Target: nucleotidyltransferase domain protein from Spirochaetes bacterium ADurb.Bin110.

Target sequence: MTNKIEYLDRIMDKLGELNIYKVILFGSYANGSADEESDIDLIVILDEDYSPKDYDDWLEIKMKVRRVLREINNDVALNLLVYTRPQYEMIRNEMNSFQKEIHETGKVLYEKAS

Starting nanobody, numbered sequentially along the chain: QVQLAESGGGLVQAGGSLRLSCAASGRNFSFDAMGWFRQAPGKERDFVAGIEVGFGLTYYADSVKGRFTITRDNYKNTLYLQMDSLKPEDTAVYYCKGHAINFRTDEVYDVWGQGTLVTVSS

All structures and outcomes described here were predicted by computation rather than measured.

## Variant 1: G54→Y, F55→L, D106→Q

Together, the binder edits G54→Y, F55→L and D106→Q underperformed the starting design in silico. In CDR2, F55 had rested against target I43, Y83, I91, F98, Q99 and I102, with a backbone hydrogen bond to Y83. Its neighbor G54 and CDR3's D106 had only grazed the target. The variant could not be placed reliably, so its contacts were unknown.

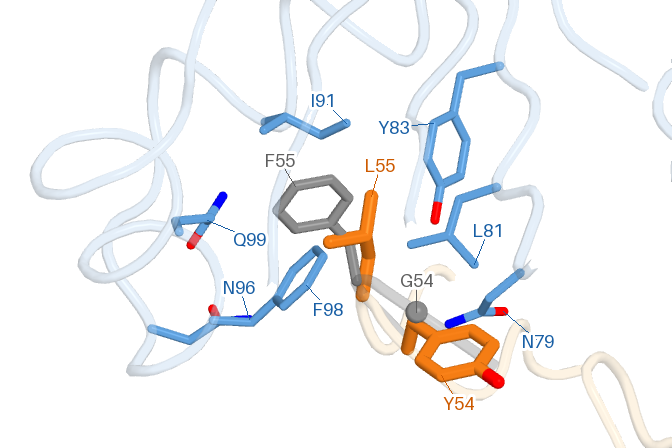
F55→L and G54→Y near target L81, Y83 and F98, with old side chains gray, new ones orange and target residues blue. These views use one predicted model apiece and draw its polar contacts as dashes; the text counts only contacts that most of the models share.

## Variant 2: F55→L

F55→L alone was predicted to be very harmful. Again, no reliable binding arrangement emerged. Leucine is hydrophobic but smaller than phenylalanine, which suggested that this largely nonpolar target pocket needed the broad aromatic ring.

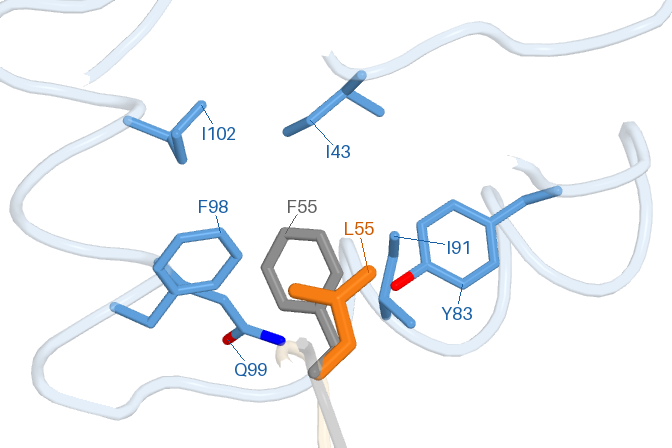
F55→L among target I43, Y83, I91 and F98.

## Variant 3: S30→R, A33→G

The CDR1 edits S30→R and A33→G outperformed the starting design in silico, and this variant became the parent sequence. S30 had lacked a consistent partner, whereas the longer arginine hydrogen-bonded to the backbone of target L78. Position 33 traded packing against target Y55 for a backbone hydrogen bond to it. Either edit could have supplied the gain.

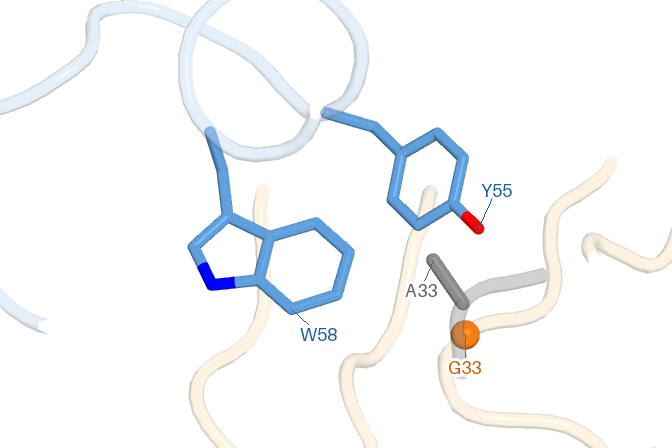
A33→G beside target Y55 and W58.

## Variant 4: D32→E

With D32→E, predicted binding was much stronger, and the edit was kept. In CDR1, aspartate had touched target W58 and formed a salt bridge with K62. Glutamate preserved these contacts and also bridged to target R66, so its extra methylene probably gave it the reach to serve both positive charges. Binder H99 gained contact with target W58 and binder D110 hydrogen-bonded to target Y55, although the bonds from R30 and G33 disappeared.

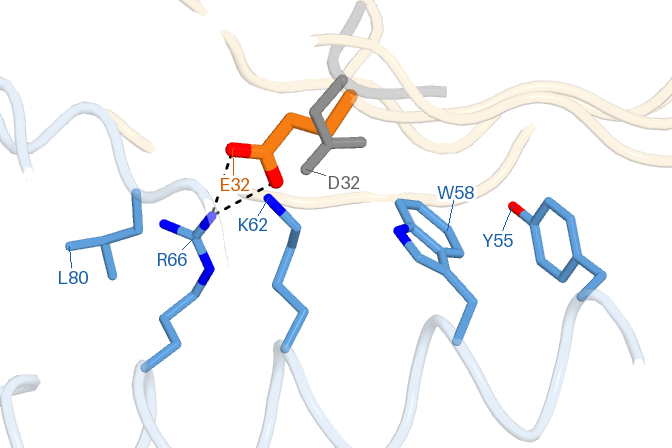
D32→E near target W58, K62 and R66.

## Variant 5: E52→M, V53→W, G54→Y

Combining E52→M, V53→W and G54→Y in CDR2 was computed to be highly unfavorable. E52 had lain against target W58 and hydrogen-bonded to Y83, while binder V53 and G54 had skimmed target L81 and Y83. No dependable complex emerged. Losing the polar group or crowding the loop were both plausible causes.

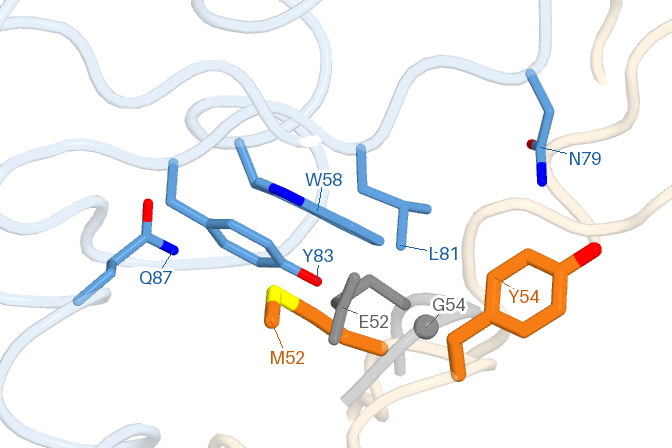
E52→M and G54→Y near target W58, L81 and Y83.

## Variant 6: F55→M, Y59→L, V108→E

The variant carrying F55→M, Y59→L and V108→E greatly underperformed the parent sequence in silico. M55 no longer reached target I43 or Q99, and binder L59 gave up target P52, W58 and the hydrogen bond to Q87. E108 formed salt bridges with target R67 and R70, apparently too little to offset the thinner CDR2 packing and binder E32's lost bridge to target R66.

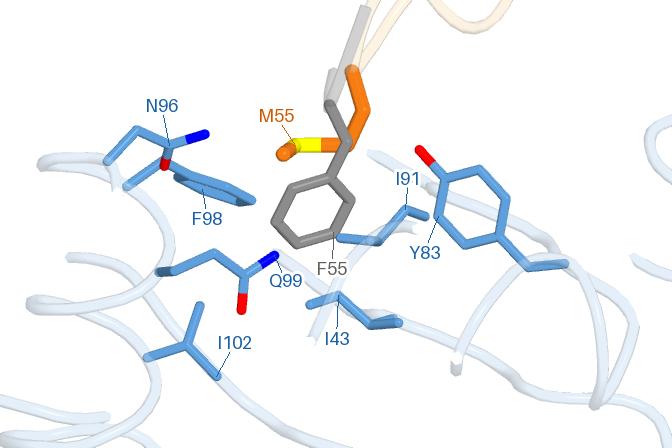
F55→M among target I43, Y83, I91 and F98.

## Variant 7: E32→P, E52→I, H99→V

Predicted binding was far weaker after E32→P, E52→I and H99→V. All three original residues had touched target W58, and each had made polar contacts, including a backbone hydrogen bond from CDR3's H99 to target Y55. The nonpolar replacements gave no trustworthy pose from which to separate their effects.

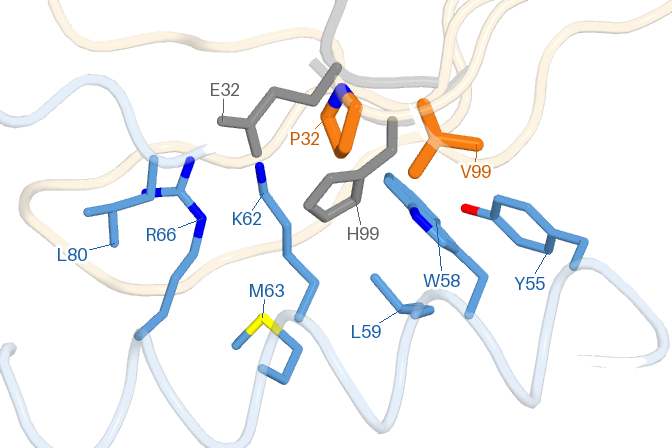
E32→P and H99→V near target Y55, W58 and K62.

## Variant 8: E32→P, H99→V

With E52 retained, E32→P and H99→V were still predicted to be very harmful. Proline stayed against target W58 but lost the salt bridges to K62 and R66. Valine touched target Y55, without the hydrogen bond or the packing against W58 and L59. New contacts from binder I101 and F103 to target R66 did not appear to compensate.

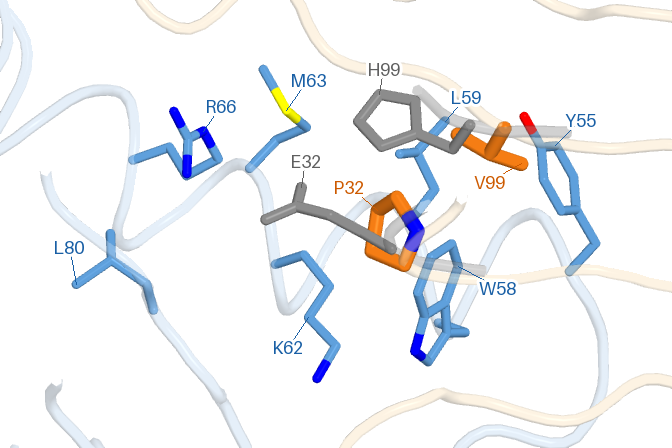
E32→P and H99→V beside target W58, L59 and R66.

## Variant 9: Y59→M, D106→G, V108→D

Y59→M, D106→G and V108→D were computed to be favorable together, and all entered the parent sequence. In CDR2, the flexible methionine lost tyrosine's hydrogen bond to target Q87 but added D54 to its contacts with P52, K53 and W58. In CDR3, D108 kept valine's packing against target R66 and added salt bridges to R66 and R70. Position 106 remained peripheral. No edit could be credited individually.

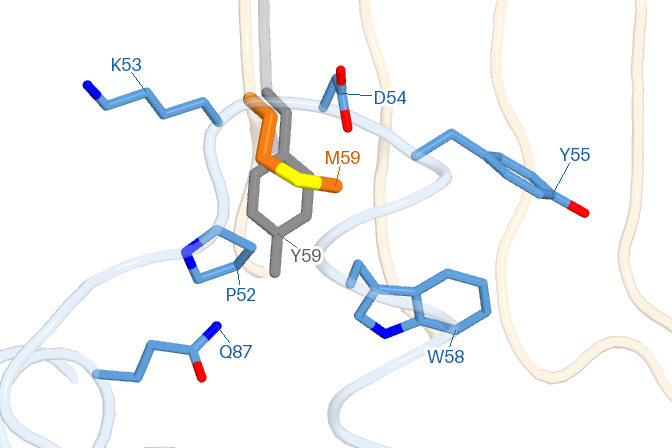
Y59→M beside target P52, K53, D54 and W58.

## Variant 10: R30→S, M59→Y

The reversions R30→S and M59→Y made predicted binding much weaker. Serine lost the bond to the backbone of target L78. Tyrosine kept methionine's packing partners and regained target Q87, while binder H99 lost contact with target W58. At least one of R30 and M59 therefore seemed important, and restoring the Q87 hydrogen bond was no remedy.

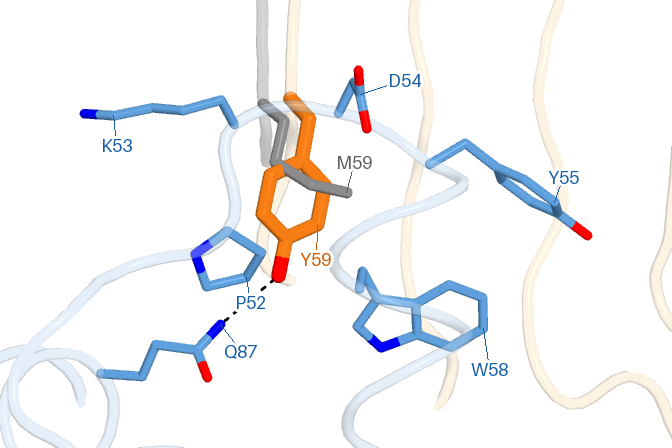
M59→Y near target D54, W58 and Q87.

## Variant 11: H99→V

On its own, H99→V underperformed by a wide margin in silico. Valine touched target Y55 and L59 but lost W58 and the backbone hydrogen bond to Y55, and binder G98 lost its bond to Y55 too. A short, branched side chain probably could not match histidine's reach or support the same loop shape against this helix.

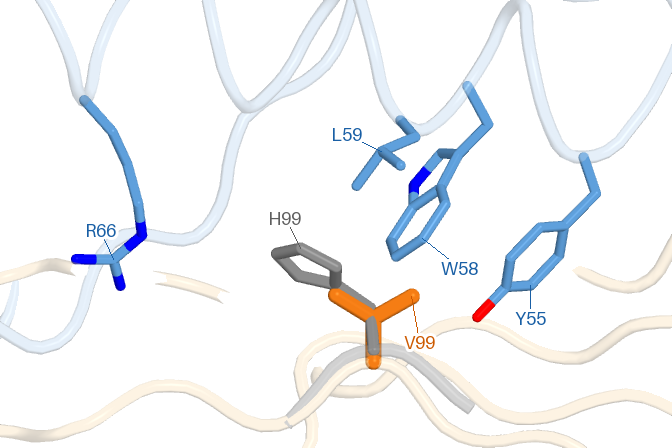
H99→V beside target Y55, W58 and L59.

## Variant 12: D108→G

D108→G was predicted to be harmless but no improvement, so the parent sequence kept D108. The salt bridges to target R66 and R70 vanished. Meanwhile, binder I101 met target R66, and binder F103 made backbone hydrogen bonds with target N73 and L78. Either these contacts compensated or the bridges had contributed little.

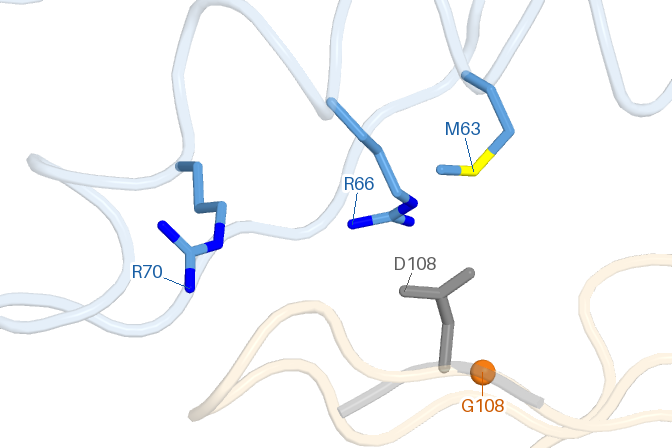
D108→G near target M63, R66 and R70.

## Variant 13: G54→L, D108→Y, D110→Y

The combination of G54→L, D108→Y and D110→Y was computed to be strongly unfavorable. It enlarged the glycine beside target L81, Y83 and F98, removed D108's charge, and replaced D110, which had hydrogen-bonded to target Y55. Added bulk may have disrupted the fit, but there was no reliable structure to confirm it.

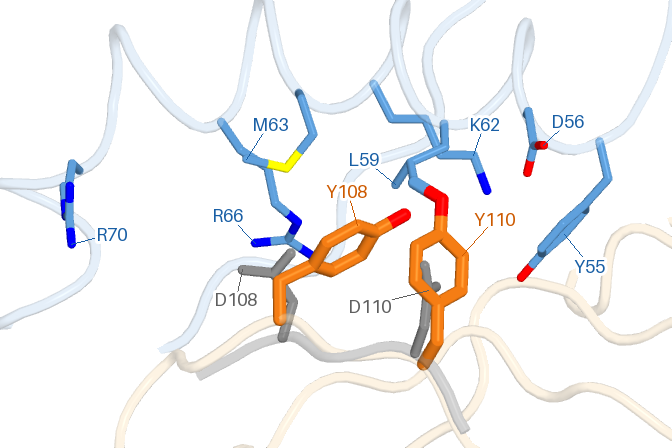
D108→Y and D110→Y near target Y55, R66 and R70.

## Variant 14: E52→R, H99→V

Pairing E52→R with H99→V left predicted binding far weaker. The binder shifted, with arginine abandoning target Y83 for the backbones of W58 and V82, while valine retained only target L59. Binder R30 ended up near the like-charged target R66. Since H99→V was already costly alone, the charge reversal's own effect remained unclear.

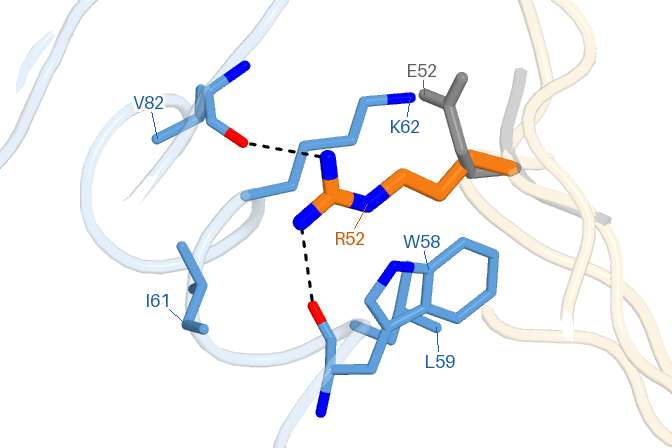
E52→R near target W58, K62 and V82, with the old binder overlaid on the new pose.

## Variant 15: G33→A, F55→Y, I101→L

In silico, G33→A, F55→Y and I101→L heavily underperformed the parent sequence. The new tyrosine kept the backbone bond to target Y83 but lost F98 and I102, perhaps because its hydroxyl suited the pocket poorly. A33 regained packing against target Y55, while binder E32 and H99 lost target W58. Position 101 still only brushed target R66. The cost could not be assigned to one edit.

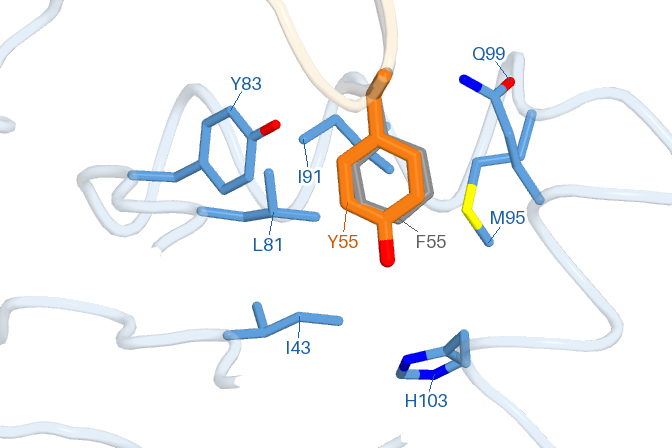
F55→Y among target I43, Y83, I91 and Q99.

## Variant 16: V53→W, M59→F, H99→I

V53→W, M59→F and H99→I were jointly predicted to be very harmful. Tryptophan gained no substantial contact, and phenylalanine lost target P52 and K53. Isoleucine, branched like valine, lost target W58 and the hydrogen bond to Y55. Framework residues F37 and F47 also slipped from target Y55 and D54, respectively, suggesting a wider loosening.

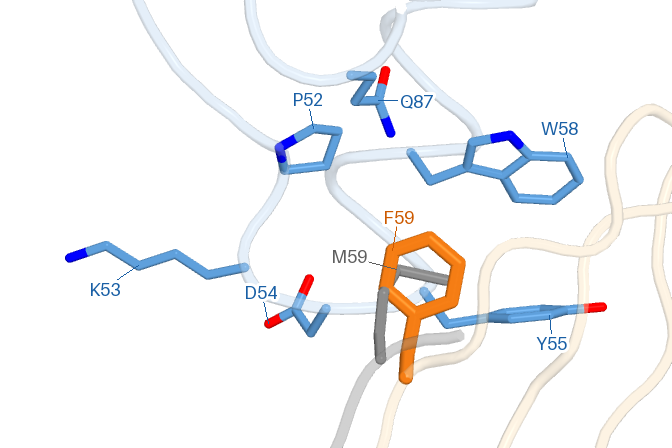
M59→F beside target P52, K53, D54 and W58.

## Variant 17: E32→V

E32→V was computed to be highly unfavorable. Valine still touched target K62 but lost W58 and both salt bridges. Binder E52 picked up a bridge to target K62, which seemed a poor substitute for an acid reaching both K62 and R66.

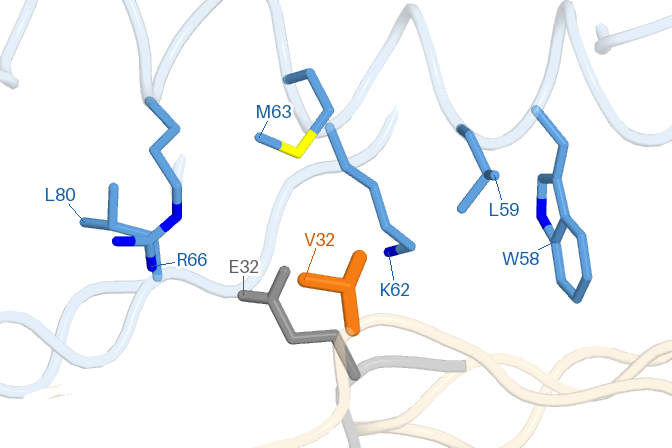
E32→V near target W58, K62 and R66.

## Final design

Variant 9 was the best overall, carrying S30→R, D32→E, A33→G, Y59→M, D106→G and V108→D. Its interface was modelled with confidence, and its predicted binding was much stronger than the starting design's.

Final sequence: QVQLAESGGGLVQAGGSLRLSCAASGRNFRFEGMGWFRQAPGKERDFVAGIEVGFGLTMYADSVKGRFTITRDNYKNTLYLQMDSLKPEDTAVYYCKGHAINFRTGEDYDVWGQGTLVTVSS

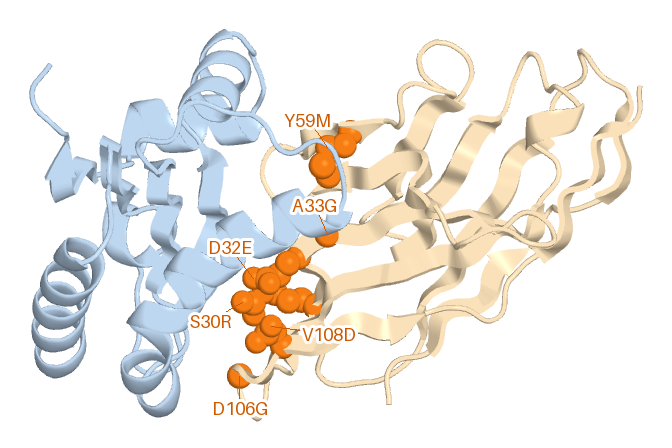
The final complex, with the target pale blue, the binder pale orange and side chains differing from the start as orange spheres.

## What the predictions favored

Single edits gave the clearest evidence for three binder positions. The predictions favored phenylalanine at 55 for the target pocket lined by I43, Y83, I91, F98 and I102. They favored glutamate at 32, long enough to pair with target K62 and R66, and histidine at 99 against target Y55, W58 and L59.

Support for binder R30, G33, E52 and M59 came only from combined edits. Binder F37, F47, K97, G98 and D110 surrounded target Y55, though none was tested alone. An acid at 108 complemented the target's arginines but was dispensable.

The predictions argued against leucine at binder position 55, and less directly against methionine or tyrosine there. They also disfavored nonpolar residues at 32 and branched aliphatic ones at 99. Every variant that enlarged 53 or 54 or replaced E52 underperformed in silico, although each carried other edits too.